Q: The target is a CMP/dCMP-type deaminase domain-containing protein from Gemmatimonadota.

Target sequence: MAGNTHPLNLLPDGAEPDHSRIPLYEVYMRMAEELAKRSTCARLQVGTVVTDAQLENVVAIGYNGNAKGLPNRCDSAVPGSCGCIHSEVNALVKAPGSMRDKVVFVSSSPCVMCAKLMINSGITHVFFRRPYRDPSGIELLSTAGVTPVQYDRWEHEWR

Starting binder: MKEPLSFDPYDADSAIEYVRKVAREMGPSDPERAKTTLFVSLNFFLMPRGVSLKDLGLSREDFPPEYVEKVVEIIKKYQ

Predicted starting complex, target first:
């Protein structure tokens, strides 16, 4: 009875939650999906979240769109000529260049050019929800030692 | 075509295979990157189990690739 006395007596009176917690990596993936909804690209809407290695801090966010100060629309209706900057690029240009242990959450898997950018940007893992039909970006990441992880499921009561 | 490397944080056997592959295939040529990769992967494995490496008093420097079996023991402990 007396063996648990603490001067402030705060710890013994704690309350345990009666629910499971949503994992941070699912929160960040859902953030990437919500960011995609801000895209003004007519062809594909993608969002990106960049975090530290501990998954505790968001260090940058992005979604695909035209350059700041230009019209919020595609430059052309011609496929391949839309001129939008990819969400991964828009996020990574804002991430601290000196931080070398970074993790990417992206709503769709990256293309080859974005994969190359991530290889050069100190990215260790790329979590993605939806694969792009051309897997070349994922394959390049894997070859270069950046771990691509498809994360396409969520359980409200994740164990 | 190569399939993407996958890492299932719920499946301890998959995680063990993955970290051993990283240590074996990346460790000799790029030990610093292997160290970071093991650290991030283990942190990702532990996160749904309510544990962080910070809570265990561990940092990136504790995971040189030659110590991968220590990573495996942590995976087994918290699986």
């Amino acid at each position: 009875m007396a063996g648990n006395t603490h001067p402030l007596n705060l710890l013994p009176d704690g309350a345990e939650p009666d629910h499971s917690r949503i994992p941070l990596y699912e929160v960040y993936m859902r953030m990437a999906e919500e960011l995609a909804k801000r895209s003004t690209c007519a062809r594909l809407q993608v969002g990106t979240v960049v975090t530290d290695a501990q998954l505790e801090n968001v260090v940058a966010i992005g979604y695909n769109g035209n350059a700041k100060g230009l019209p919020n629309r595609c430059d052309s209706a011609v496929p391949g000529s839309c001129g939008c900057i990819h969400s991964e690029v828009n996020a990574l240009v804002k991430a601290p260049g000196s931080m070398r242990d970074k993790v990417v959450f992206v709503s769709s898997s990256p293309c080859v050019m974005c994969a190359k950018l991530m290889i050069n940007s100190g990215i260790t893992h790329v979590f993605f929800r939806r694969p792009y039909r051309d897997p070349s970006g994922i394959e390049l990441l894997s070859t270069a030692g950046v771990t691509p992880v498809q994360y396409d499921r969520w359980e409200h009561e994740w164990r | 075509m190569k399939e993407p490397l996958s890492f299932d944080p719920y499946d301890a056997d998959s995680a063990i295979e993955y970290v051993r592959k990283v240590a074996r295939e990346m460790g000799p040529s790029d030990p610093e990157r292997a160290k970071t990769t093991l650290f991030v992967s283990l942190n990702f494995f532990l996160m749904p189990r309510g544990v962080s490496l910070k809570d265990l008093g561990l940092s990136r420097e504790d995971f040189p690739p030659e110590y991968v079996e220590k990573v495996v023991e942590i995976i087994k402990k918290y699986q």

A: Every structure and binding effect discussed here is a prediction rather than a measurement.

Q: Would the M1Q/L5F/F44H candidate bind the target more weakly than the starting design, or more strongly?

A: Probably neither; the predictions are roughly equal, so the start stays. The pose shifts, and binder Q1 loses methionine's contact with target P135. Binder F5 forms a backbone hydrogen bond with target S142, while H44 keeps phenylalanine's contacts with target Y25 and F127. Another compact ring may be tolerated at 44, though the other changes could mask a cost.

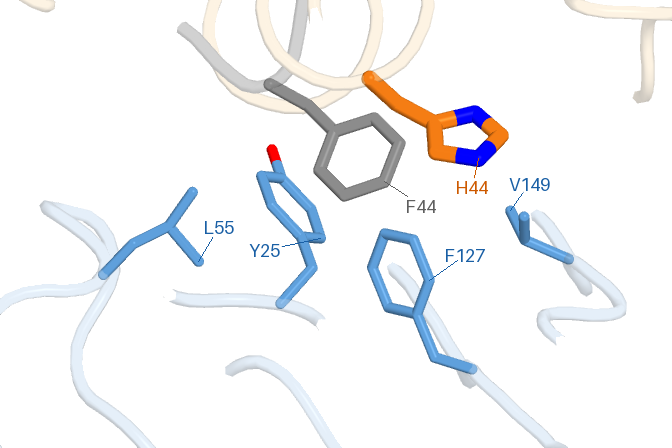
F44H beside target Y25, L55, F127 and V149, with the old side chain gray, the new one orange and target residues blue. Only one of the repeated predictions is pictured each time, with dashes for its possible hydrogen bonds; the text follows the consensus of the predictions, so the two can differ.

Q: Rate L5A/Y10F/R33T: helps, hurts, or neutral?

A: It is predicted to hurt badly, and the binder can no longer be placed reliably. Binder L5 originally rests against target S142, and R33 hydrogen-bonds to the target backbone at I123 and G145. Threonine lacks arginine's reach, a plausible cause, but no change is isolated.

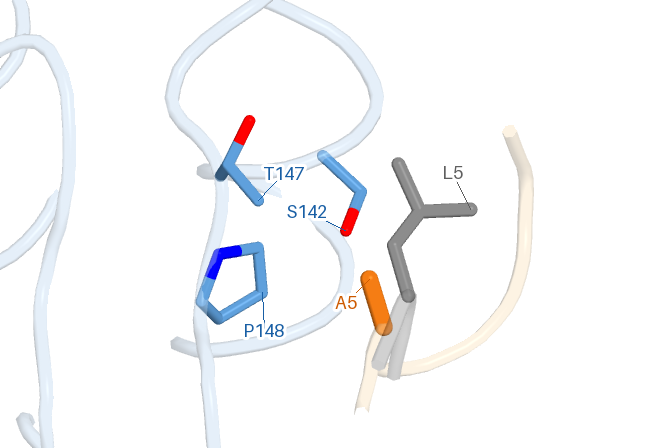
L5A with target S142, T147 and P148.

Q: True or false: F63M would boost the binder's affinity for the target.

A: True, predicted affinity goes up, making this the best design so far. Neither side chain at this loop position steadily touches the target, so the effect looks indirect. The pose shifts: binder M1 gains a backbone hydrogen bond with target T143, and binder R33 settles against target T124.

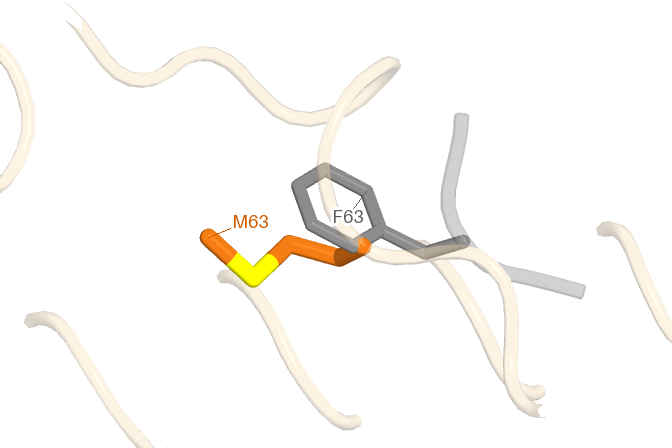
F63M, with no target residue close enough to draw.

Q: Would D30S bind more weakly than the best design so far, or more strongly?

A: Much more weakly, the predictions say. In a binder loop, D30 grazes target R100, whereas serine makes no lasting contact. The new contacts with target T143 and T124 also disappear. The negative charge may provide a useful attraction to arginine even without close contact.

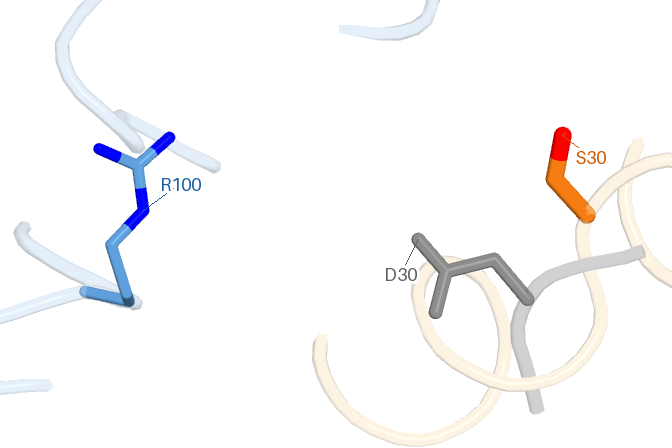
D30S with target R100.

Q: Does F44L help, hurt, or make no difference?

A: It hurts predicted binding severely. From the binder's second helix, F44 lies against target Y25, F127, V149 and Y151; leucine retains only Y25 and F127. This largely aromatic patch seems to suit phenylalanine's flat ring better than a smaller, branched side chain.

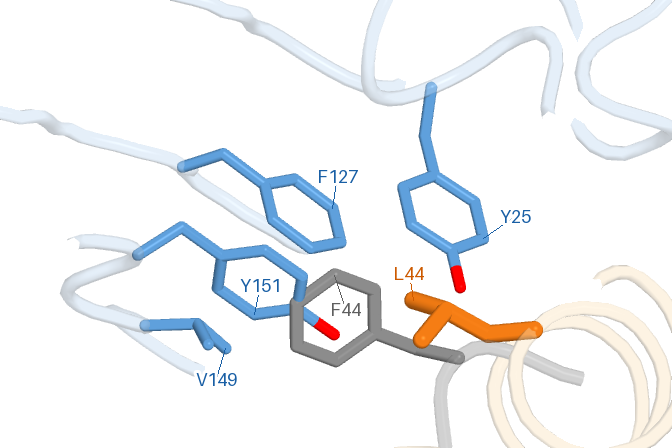
F44L with target Y25, F127, V149 and Y151.

Q: True or false: P4Y would raise affinity.

A: False; computed affinity goes down. Binder loop residue P4 only brushes target S142, while tyrosine reaches target P135, I138 and E139. However, the pose shifts, and contacts with target T143, T124 and P23 are lost. The added local contact may come at the expense of the overall fit.

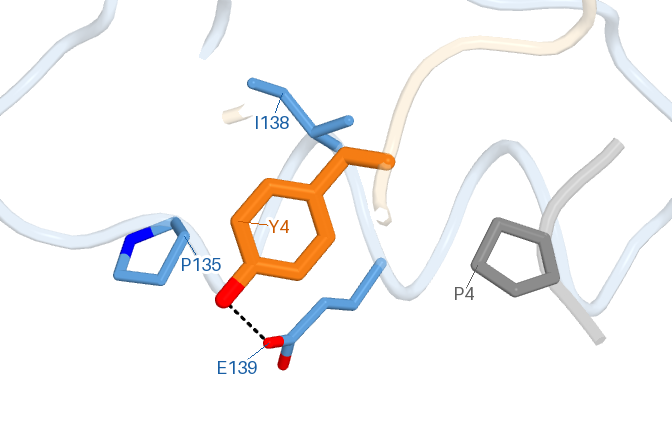
P4Y with target P135, I138 and E139, the old binder laid onto the new pose.

Q: Would F7M/F44Y bind more weakly or more strongly?

A: Much more weakly, by prediction. Binder Y44 keeps phenylalanine's contacts, while M7 loses a light touch on target T147 and V149. The added hydroxyl may sit poorly, or F7 may support the binder's fold; the contacts don't settle which change is responsible.

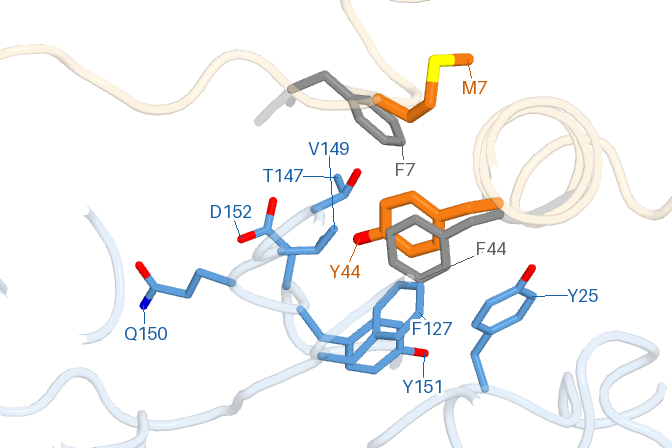
F44Y and F7M with target residues including Y25, F127, T147, V149 and Y151.

Q: How does T37I rate: helpful, harmful, or neutral?

A: Very harmful in the prediction, which yields no dependable bound arrangement. Binder T37, in the second helix, sits against target H125. Isoleucine adds bulk and removes a hydroxyl, so this spot may need something small, polar or both.

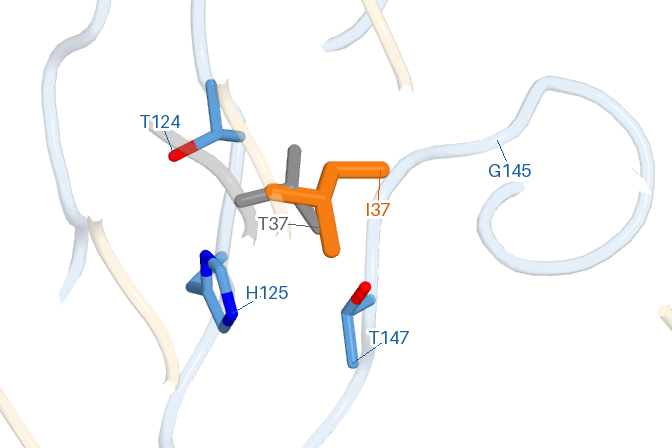
T37I with target T124, H125, G145 and T147.

Q: True or false: E25T/P48L/V51L would boost affinity.

A: True, predicted affinity rises sharply, and this becomes the best design so far. None of the replaced residues steadily touches the target. Afterwards the pose shifts and binder L48 just grazes target Y151, which hardly explains the gain. Replacing proline might steady the second helix, but no single change can take the credit. The hydrogen bond to target T143 disappears here too, so it seems dispensable.

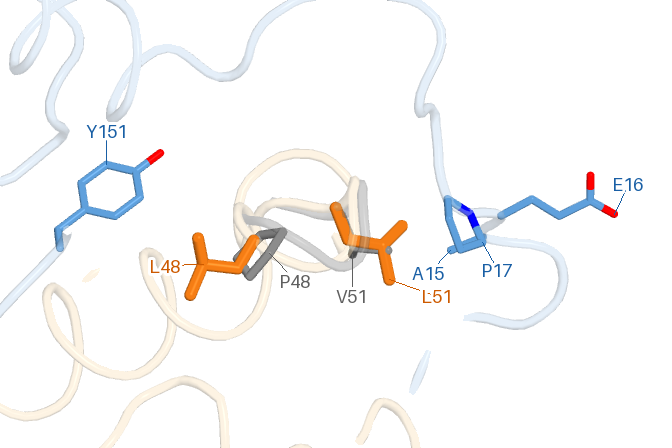
P48L and V51L with target A15, E16, P17 and Y151, the old binder laid onto the new pose.

Q: Would R60Q weaken binding or strengthen it?

A: Probably neither; the predictions are about equal, and the change is not kept. Binder loop residue R60 skims target D101, whereas glutamine hydrogen-bonds to target Q54 and D101. Such bonds replace ones to water, which may leave little net gain.

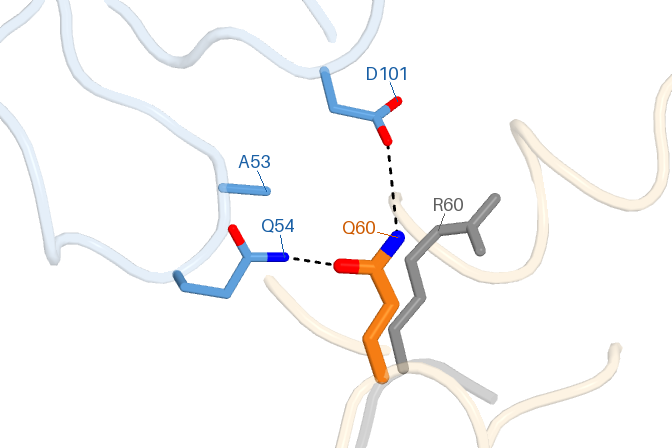
R60Q with target A53, Q54 and D101.

Q: Rate T36Y/N43K/K70N: helps, hurts, or neutral?

A: It is expected to hurt greatly. Binder Y36 still touches target D101 but loses threonine's hydrogen bond to it. Binder K43 gains a bond to the backbone of target Q54, and position 70 has no steady contact either way. As the pose shifts, binder F39 and V40 leave target Q54 and A53, respectively. Tyrosine's bulk may displace the second helix, though it isn't tested alone.

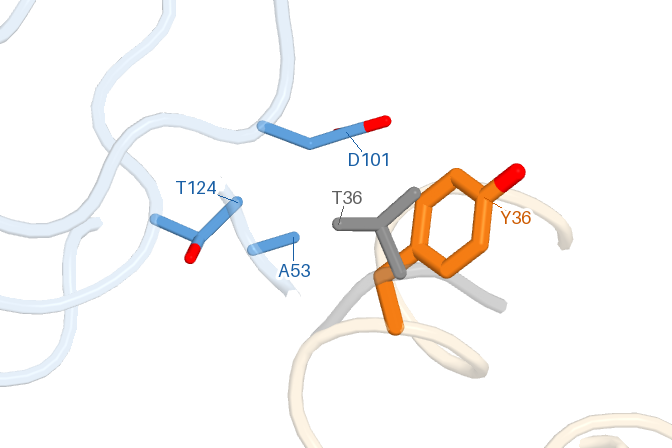
T36Y with target A53, D101 and T124.

Q: True or false: E3H/F44I/G50L would improve affinity.

A: False; modelled affinity falls steeply. Binder I44 keeps target F127 but trades Y25 and Y151 for L55 and H125. Binder H3 and L50 make no stable contact, and the shifted pose breaks the hydrogen bond from binder T36 to target D101. This echoes F44L, although the loop changes may contribute.

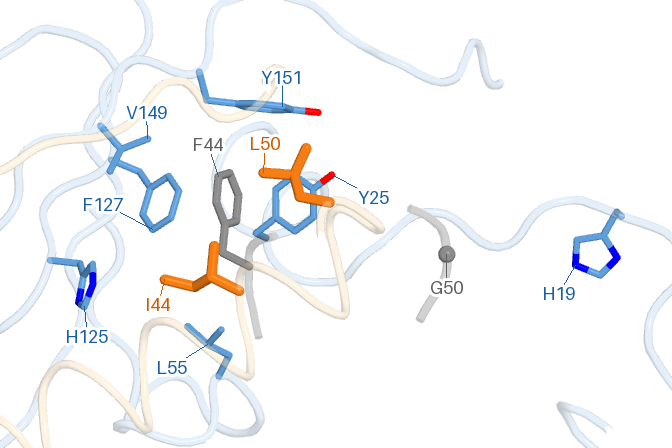
F44I and G50L with target residues including H19, Y25, L55, H125, F127 and Y151.

Q: Would the R49Y candidate bind more weakly or more strongly?

A: Far more weakly, according to the prediction. Neither side chain steadily touches the target, so the contacts don't explain it. Arginine may help stabilize this end of the binder's second helix.

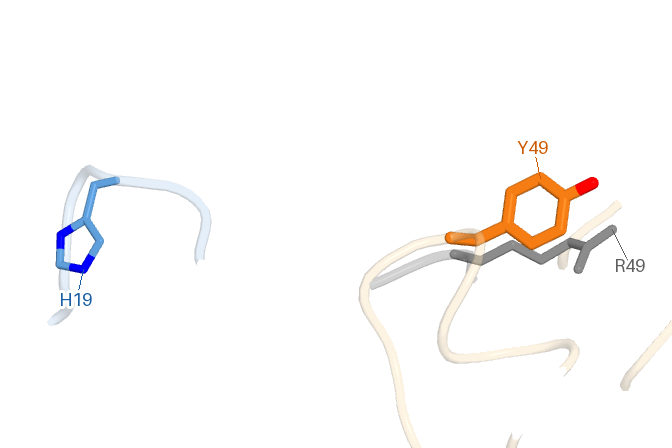
R49Y with target H19.

Q: Is L51H helpful, harmful, or neutral?

A: Neutral for predicted binding, so leucine stays. Neither residue holds a contact with the target here, suggesting that this binder loop position tolerates both nonpolar and polar side chains.

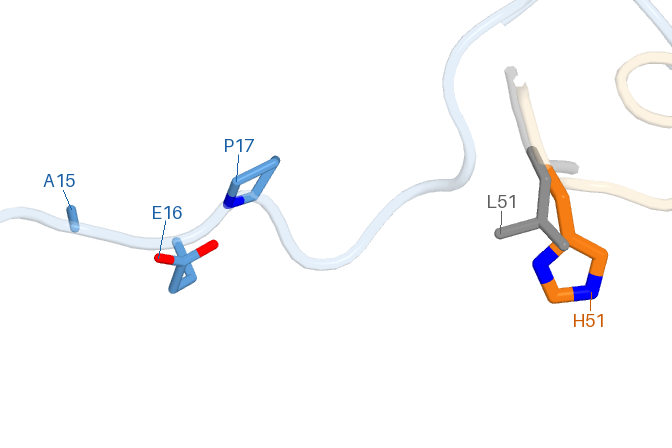
L51H with target A15, E16 and P17.

Q: True or false: G50V/L56M would increase affinity.

A: False; expected affinity drops sharply. Neither binder loop position steadily touches the target before or after, and the shifted pose even adds contacts with target F127, L8 and P23. Glycine can adopt backbone angles that valine resists, so loop strain is possible, but L56M may also matter.

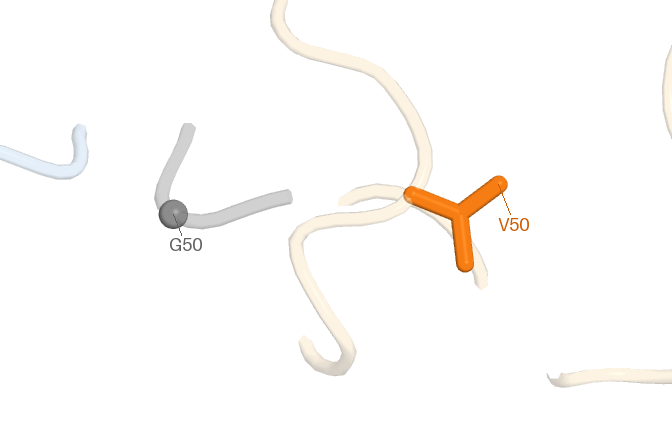
G50V, with the old binder laid onto the new pose and no target residue near enough to draw.

Q: Would P9V/Y18N/G50N make binding weaker or stronger?

A: Much weaker, as computed. In the binder's first helix, Y18 hydrogen-bonds to target H125 and T147; the shorter asparagine scarcely reaches T147. Binder V9 also loses proline's contact with target V149. Losing tyrosine's reach is a plausible cause, though G50 is again replaced too.

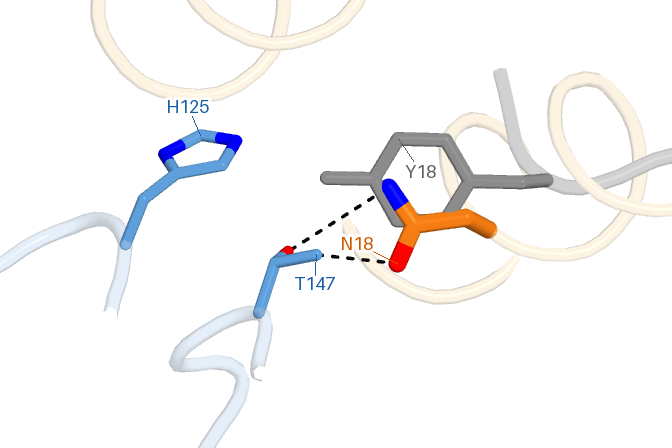
Y18N with target H125 and T147.

Q: Rate P64L/I75V: helps, hurts, or neutral?

A: It helps predicted binding and becomes the best design so far. Binder positions 64, in a loop, and 75, in the third helix, have no steady target contact before or after. Elsewhere, binder T37 gains a backbone hydrogen bond with target H125, and binder V40 and N43 meet target F127 and Y25, respectively. The pair may indirectly seat the second helix better.

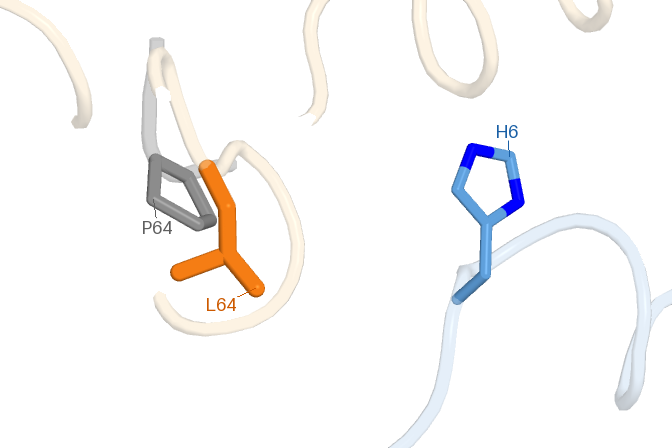
P64L with target H6.

Q: True or false: E73W would boost affinity.

A: False; predicted affinity stays level, and the change is not kept. Tryptophan in the binder's third helix rests on target L8 and L11, where glutamate has no lasting contact. Extra nonpolar contact here apparently adds little.

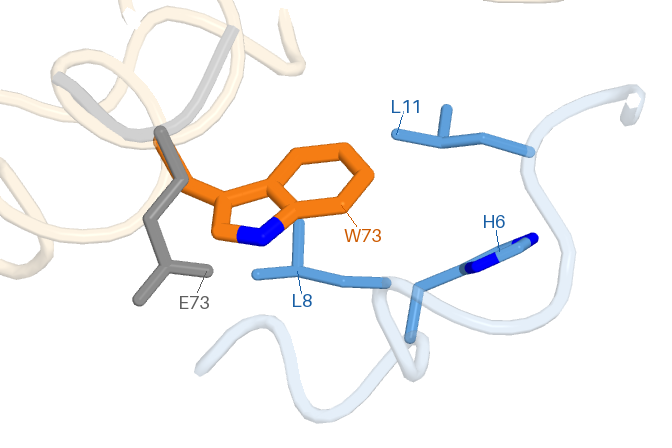
E73W with target H6, L8 and L11.

Q: Which design is best overall?

A: The one carrying E25T/P48L/V51L/F63M/P64L/I75V, which is predicted to bind far better than the start.

Final sequence: MKEPLSFDPYDADSAIEYVRKVARTMGPSDPERAKTTLFVSLNFFLMLRGLSLKDLGLSREDMLPEYVEKVVEIVKKYQ

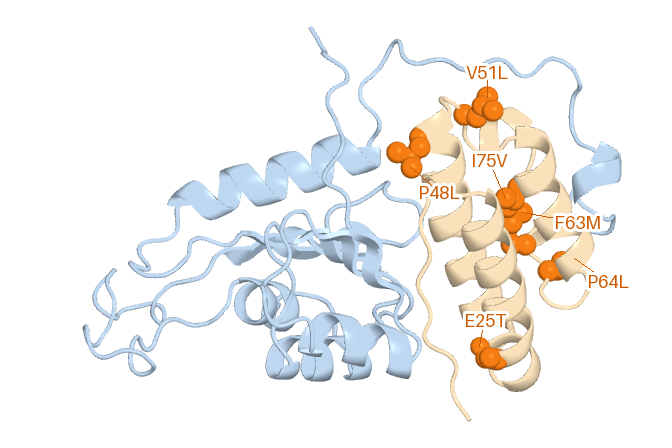
The final complex, with the target pale blue, the binder pale orange and side chains that differ from the start as orange spheres.

Q: What does this target want from a binder?

A: The predictions favor an interface built around the binder's second helix. Binder F44 supplies a flat ring for target Y25, F127, V149 and Y151, and the small, polar T37 fits against target H125; single changes support both. The modelled contacts also suggest a long hydrogen-bond donor at binder 33 for the target backbone at I123 and G145, small hydroxyl side chains at 36 and 41 for target D101 and H125, and a compact nonpolar residue at 40. From the first helix, binder Y18 reaches target T147.

The predictions disfavor branched aliphatic residues at binder 44, isoleucine at 37, and tyrosine at 4 or possibly 36. They also favor keeping binder D30, R49 and probably G50, so a residue with little contact is not necessarily free to change. Adding contacts at binder 60 or 73 brings no clear benefit. The predicted gains all come from keeping the central contact residues and changing positions that have no steady target contact beforehand.